# Designing a minibinder against a cyclophilin-like protein

The target was a cyclophilin-like domain-containing protein from Pseudomonas.

Target sequence: MRDKRFALFTQTHVGGARGLTRAFGLLLGLTALSESNASPATPVGSAPAATSATVQLPESRIWMTVRDTRFAITLADTQAARAFAALLPLSIDMPDLNNNEKHAELPTSLPTSTIRPGTIHSGDLMLYGSRTLVAFYATFSSPYSYTRLGRIDNAAELARVFGSDAVRITFSKQ

Starting binder: MSAEKLYELAFKARIFVDDDVPEEDIYQFASDLKRFLEAGYGEEVEKILREFSDEDIEKMRKYLEENRQQ

Here is the predicted structure of the unmutated complex.
């Protein structure tokens, strides 16, 4: 009945023959989350570049529409965010996971530059792996690595607007 | 310890198999699976582990052994 992989995973050291079924409950008291690193502070707070705007700003703003509600997204300064913007317009069904995120597989892989945020914030738009788009709508501690894609403005409304079921979300440049 | 967290772990397992994720995430994942196994979710953990190669499972096992000493 048990898979070979299950047996391999549960295997212990040579000296670990199990007669210790009873003293079992306290051995794994690891305080998990061994790191919690904050992202760097805001980028340089330069004034809007009205005078020096010969260099066209990258596409730093895109839009997310959910059931007639429209949110601005400020794109991160990553290759992944630029590649994501190049896929737009994109309309995609996004299932819920864990009551804190909506997720979907993108039609293509994006370049990654993973970081461990430590804390996920409501409004974070992230790439997990190279192909999984994630829109977070709660704030919580996470041990996992993501590539930043952007920040969804007005994040306080996301939980209400997203709801708990799968939801169709449209991302667009305009 | 909840069923919703197990669903999250199953979701990540499929991504780990199909995608290039940092090795440290696999080790964090192994720790969570071990906790669920010990909480009595052996059948669910077994289903999740079917997504992984023998090599990946051995890496997870070694991580858990090395951290047992903490």
């Amino acid at each position: 009945m048990r898979d070979k992989r299950f047996a391999l995973f549960t295997q212990t050291h040579v000296g670990g023959a199990r007669g210790l079924t009873r003293a079992f409950g306290l051995l794994l008291g690891l305080t998990a989350l061994s790191e919690s690193n904050a992202s760097p502070a805001t980028p340089v707070g330069s004034a809007p570049a009205a005078t020096s705007a010969t260099v066209q700003l990258p596409e730093s703003r895109i839009w997310m529409t959910v059931r007639d509600t429209r949110f601005a997204i400020t794109l991160a300064d990553t290759q992944a965010a630029r590649a994501f913007a190049a896929l737009l317009p994109l309309s995609i069904d996004m299932p819920d996971l864990n009551n804190n995120e909506k997720h979907a597989e993108l039609p293509t892989s994006l370049p990654t530059s993973t970081i461990r945020p430590g804390t996920i914030h409501s409004g974070d738009l992230m790439l997990y792996g190279s192909r999984t788009l994630v829109a977070f709508y709660a704030t919580f501690s996470s041990p996992y690595s993501y590539t930043r894609l952007g920040r969804i403005d007005n994040a306080a409304e996301l939980a209400r607007v997203f709801g708990s079921d799968a939801v169709r979300i449209t991302f667009s440049k305009q | 310890m909840s069923a919703e967290k197990l669903y999250e772990l199953a979701f990540k397992a499929r991504i780990f198999v199909d995608d290039d994720v940092p090795e440290e995430d696999i080790y964090q994942f192994a720790s969570d699976l071990k906790r669920f196994l010990e909480a009595g979710y052996g059948e669910e953990v077994e289903k999740i582990l079917r997504e992984f190669s023998d090599e990946d499972i051995e890496k997870m096992r070694k991580y858990l052994e090395e951290n047992r000493q903490q």

All structures and binding outcomes described here were predicted by computation, and none was measured in a laboratory.

## Step 1: K12I

K12I was predicted to weaken binding. In the binder's first helix, Lys12 had rested against target Tyr128 and Tyr144. The variant could not be placed reliably, leaving the cause unclear, and the starting binder remained the working design.

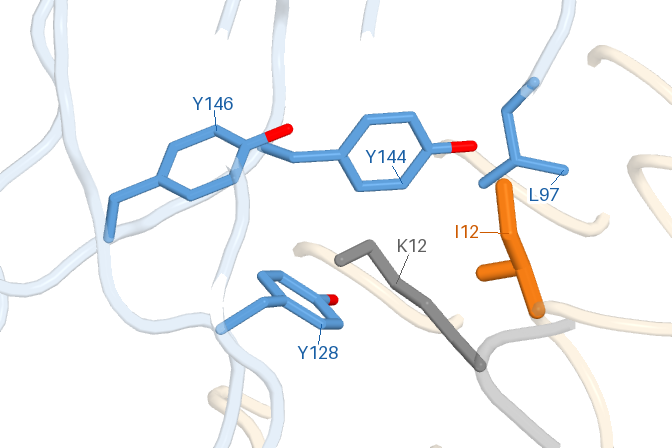
K12I near target Leu97, Tyr128, Tyr144 and Tyr146, with the old side chain gray, the new one orange and target residues blue. Each close-up shows one of several predicted models, with close polar atoms joined by dashes; only those that persist from model to model count as bonds in the text.

## Step 2: V21T and R50S

With V21T and R50S, predicted binding was far weaker. The binder's loop residue Val21 had touched target Tyr128, and its third-helix Arg50 had formed a salt bridge with target Asp3. No dependable pose emerged. Added polarity beside the ring or the lost charge pairing could have been responsible.

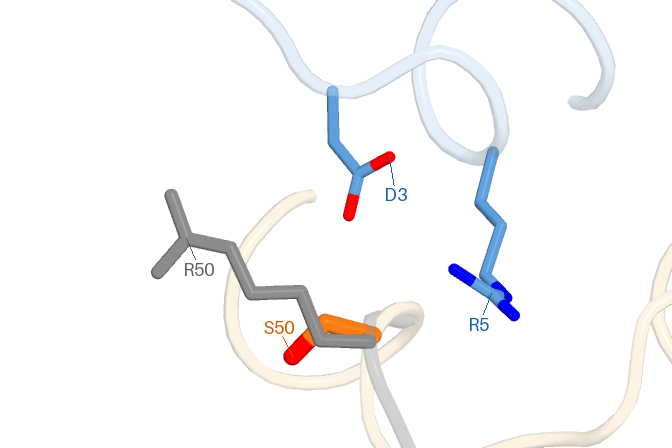
R50S overlaid on the earlier pose, beside target Asp3 and Arg5.

## Step 3: P22D and F52E

P22D and F52E came out far behind in the prediction. In the binder's loops, Pro22 had leaned on target Ser145, and the Phe52 backbone had hydrogen-bonded to target Arg5. Replacing nonpolar residues with acids may have unsettled these loops, but the variant's placement was too uncertain to tell.

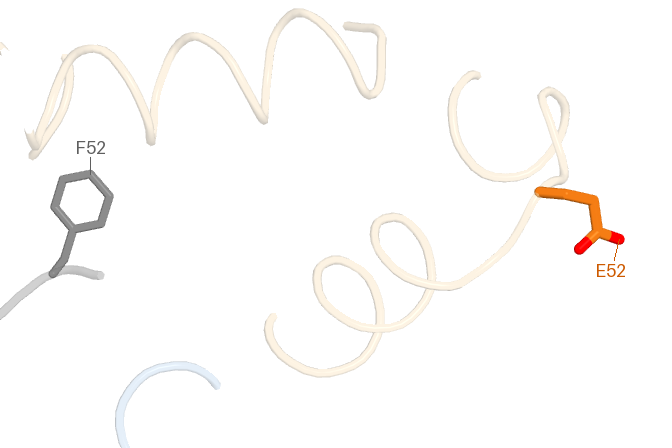
F52E overlaid on the earlier pose, with no target residue near enough to draw.

## Step 4: E4Q and D19G

The modelled interface deteriorated with E4Q and D19G. Binder Glu4, in the first helix, had hydrogen-bonded to target Asn99, while the binder's loop residue Asp19 had bonded to target Ser130 and Arg131. Glycine has no side chain to make such bonds, although this pair, which gave no reliable pose, could not show which substitution mattered.

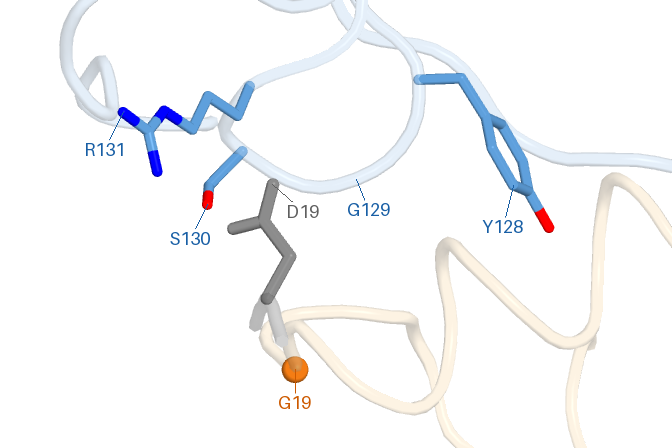
D19G beside target Tyr128, Gly129, Ser130 and Arg131.

## Step 5: F29N

The F29N variant was predicted to bind worse. Phe29, in the binder's second helix, had only grazed target Tyr144, and the variant's pose was uncertain. So light a contact explained little; perhaps the ring supported the binder's own fold.

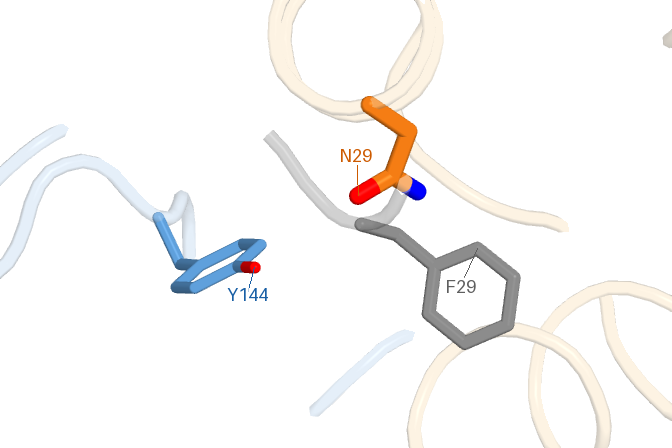
F29N near target Tyr144.

## Step 6: E65K

E65K left predicted binding about the same and was not kept. Glu65, in the binder's fourth helix, had brushed target Thr12, and lysine found no lasting partner. The pose shifted and binder Leu37 reached target Thr10, without evident benefit.

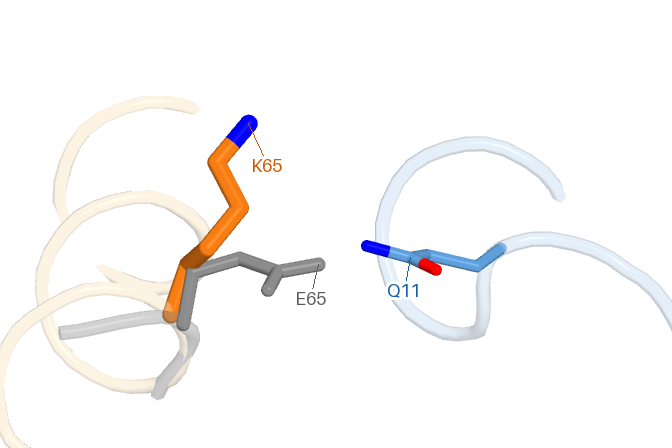
E65K near target Gln11, with the old binder overlaid on the new pose.

## Step 7: E38W and R61T

E38W and R61T came out roughly level in the prediction. In the binder's second helix, Trp38 met target His13, where glutamate had lacked a partner. In its fourth, position 61 traded target Leu8 and Gln11 for Thr12. As the pose moved, binder Lys34 gained target His13 and binder Ile57 lost target Leu8. Gains and losses may have cancelled, and the working design was unchanged.

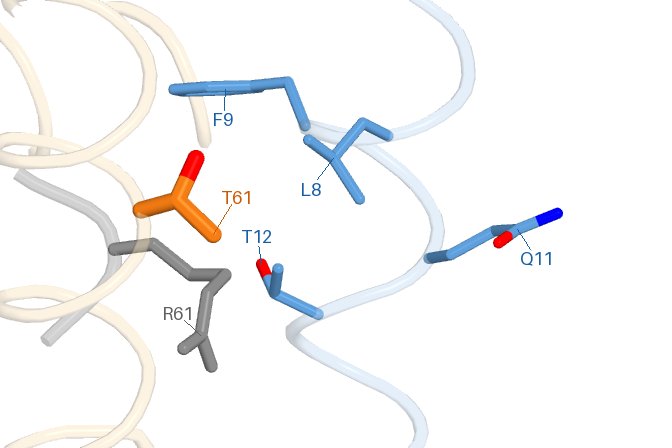
R61T among target Leu8, Phe9, Gln11 and Thr12.

## Step 8: S2I, K12M and D32V

Together, S2I, K12M and D32V were predicted to strengthen binding greatly, and all entered the working design. Binder position 2 still had no stable contact, Met12 lay against target Tyr128 and Tyr144 as lysine had, and binder Val32 skimmed Tyr144 as aspartate had.

The pose shifted, bringing binder Lys5 to target Asn98 and rearranging contacts around target Phe6, Phe9 and Thr10. Removing charges near the tyrosines may have made that surface easier to bury, but no single substitution could be credited.

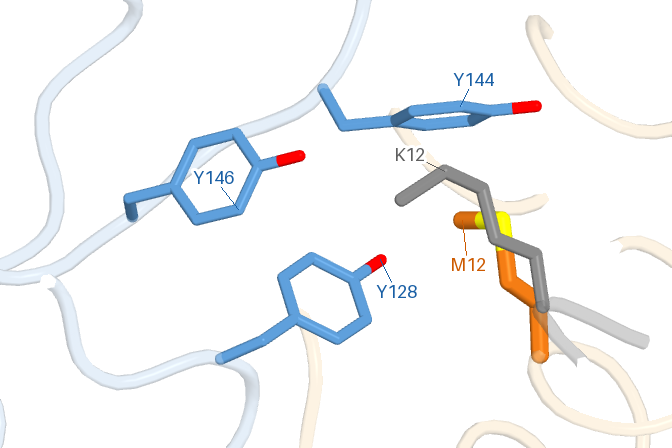
K12M beside target Tyr128, Tyr144 and Tyr146.

## Step 9: K5Y, I15L and L49F

Predicted binding was much weaker after K5Y, I15L and L49F. Binder Lys5 had contacted target Asn98, binder Ile15 had sat against target Tyr128 and Thr132, and binder Leu49 had nestled against target Phe6 and Phe9. Altered branching or added bulk may have spoiled a close fit, though there was no trustworthy pose to check.

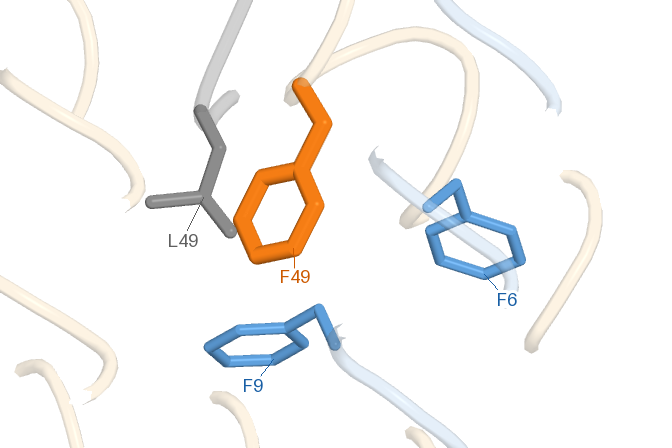
L49F beside target Phe6 and Phe9.

## Step 10: E4Q

On its own, E4Q came out behind in the prediction. Binder Glu4 by now only brushed target Asn98 and Asn99, and glutamine kept just the touch on Asn98. In the shifted pose, binder Lys5 also lost Asn98. These small changes did not clearly explain the result.

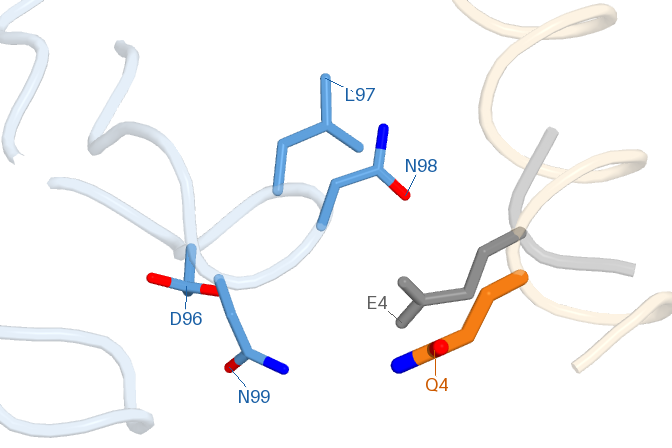
E4Q near target Asp96, Leu97, Asn98 and Asn99.

## Step 11: D19Q

D19Q was predicted to bind worse. Binder Asp19 had fitted against target Gly129 and Ser130, hydrogen-bonding to the Ser130 side chain and the backbone of Ser130 and Arg131. Glutamine kept the backbone bonds and reached target Thr132, but lost the bond to the serine side chain as the pose moved. A short, charged carboxylate probably suited this loop better than a longer, neutral amide.

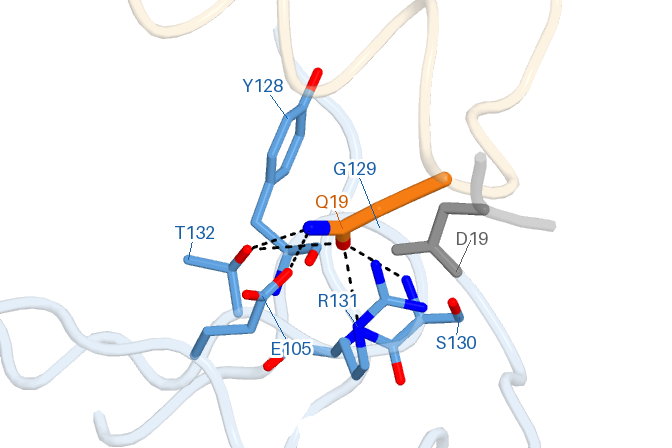
D19Q with target Glu105 and the stretch from Tyr128 to Thr132.

## Step 12: D19G

With D19G alone, the modelled interface deteriorated sharply, and the binder could no longer be placed with confidence. Glycine removed the side chain that had engaged target Ser130 and Arg131, and may also have loosened the binder's loop. Together with the glutamine result, this suggested that binder Asp19 was an anchor.

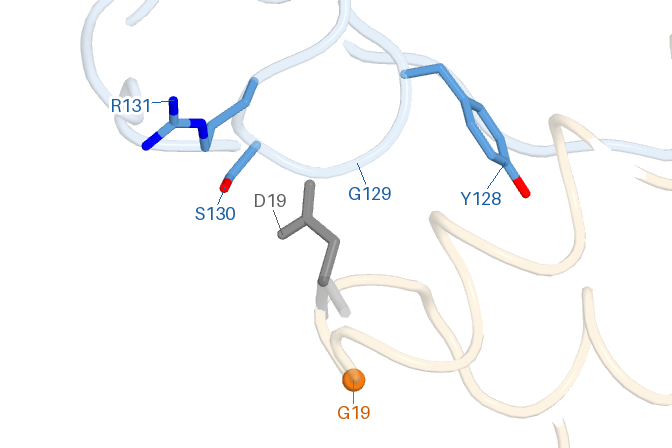
D19G overlaid on the earlier pose, beside target Tyr128, Gly129, Ser130 and Arg131.

## Step 13: A3K

A3K was predicted to weaken binding. Neither residue at this first-helix position held a target contact. The pose shifted and binder Asp54 settled against target Arg5, which did not account for the loss.

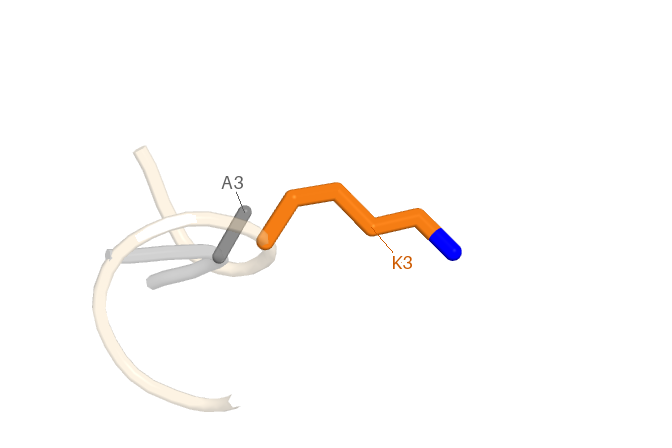
A3K, with no target residue close enough to show.

## Step 14: E8R

The modelled interface improved with E8R, which joined the working design. In the binder's first helix, Glu8 had touched target Leu97 and hydrogen-bonded to Asn98, but sat near the like charge of target Glu101. Arginine lay against Leu97 and Asn98 and formed a salt bridge with Glu101, so turning repulsion into attraction was the likely benefit.

In the adjusted pose, binder Phe16 and Phe29 met target Tyr144 and binder Glu46 paired with target Arg2, while binder Lys5 left Asn98.

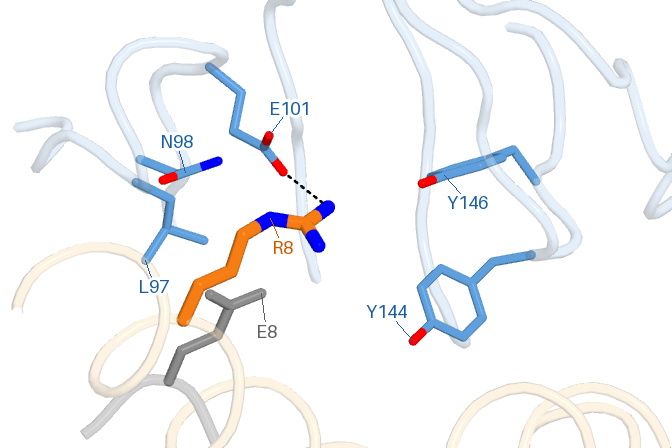
E8R among target Leu97, Asn98, Glu101, Tyr144 and Tyr146.

## Step 15: R35W

R35W fell behind in the prediction and was dropped. Arg35, in the binder's second helix, had lightly touched target Leu33 and Ser34; after a shift in pose, tryptophan merely grazed target Leu20. Such faint contacts offered no clear explanation.

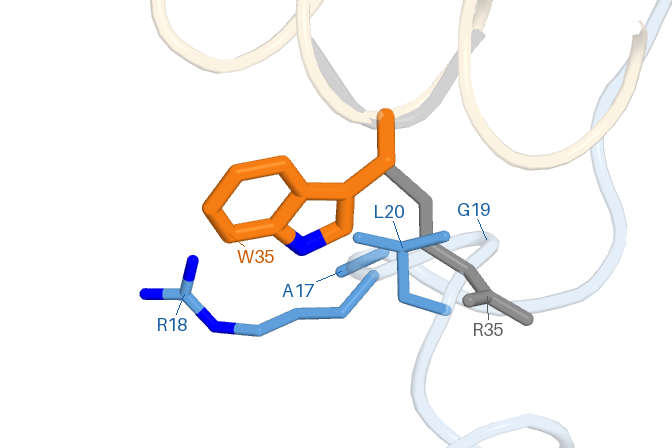
R35W near target Ala17, Arg18, Gly19 and Leu20, with the old binder overlaid on the new pose.

## Step 16: E4K and M12I

Predicted binding was stronger with E4K and M12I, and both were kept. Binder Lys4 hydrogen-bonded to target Asn99, as glutamate had in the working design. Binder Ile12 retained target Tyr144 and exchanged Tyr128 for Glu35. Elsewhere, binder Leu37 met target Phe6, binder Tyr41 met target Leu33, and binder Arg50 bridged to target Asp3, while the salt bridge to target Arg2 disappeared.

Neither substitution was tested alone here. Isoleucine at position 12 had fared poorly in step 1, so either its effect depended on its surroundings or E4K outweighed it.

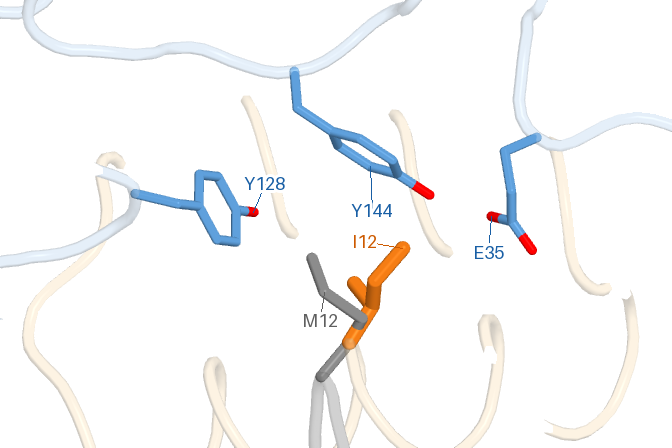
M12I beside target Glu35, Tyr128 and Tyr144.

## What the predictions favored

The best design came from step 16. It carried S2I, E4K, E8R, K12I and D32V relative to the start, had a confidently modelled interface, and was predicted to bind far better.

Final binder: MIAKKLYRLAFIARIFVDDDVPEEDIYQFASVLKRFLEAGYGEEVEKILREFSDEDIEKMRKYLEENRQQ

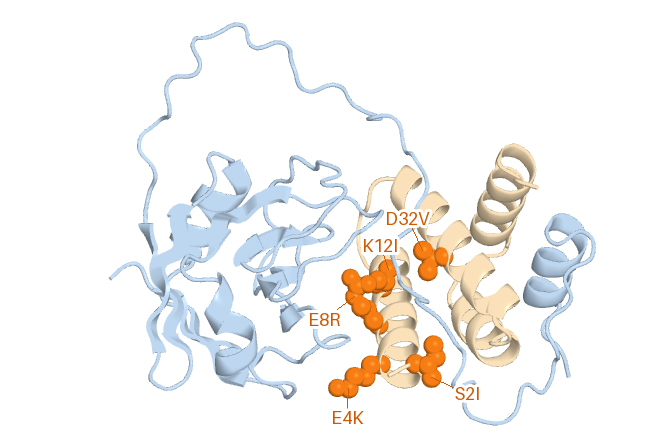
The whole final complex, with the target pale blue, the binder pale orange and side chains that differ from the start as orange spheres.

The predictions most clearly favored aspartate at binder position 19, hydrogen-bonding to the target's Ser130 and Arg131 loop, and arginine at position 8, opposite target Glu101.

The favored design also covered two target patches with hydrophobic side chains, although most were never tested individually. Binder Phe11, Ile12, Ile15, Phe16 and Phe29 lined the surface formed by target Leu97, Tyr128 and Tyr144, while binder Leu37, Leu49, Ile57, Met60 and Leu64 gathered around target Phe6 and Phe9. Alongside these, binder Asp25 hydrogen-bonded to target Tyr128 and Ser145, and binder Arg50 and Asp54 paired with target Asp3 and Arg5, respectively.

The predictions argued against an acid facing target Glu101 and against glycine or glutamine at binder position 19. They also disfavored asparagine in place of Phe29 and, for less evident reasons, lysine at binder position 3, glutamine at 4 and tryptophan at 35.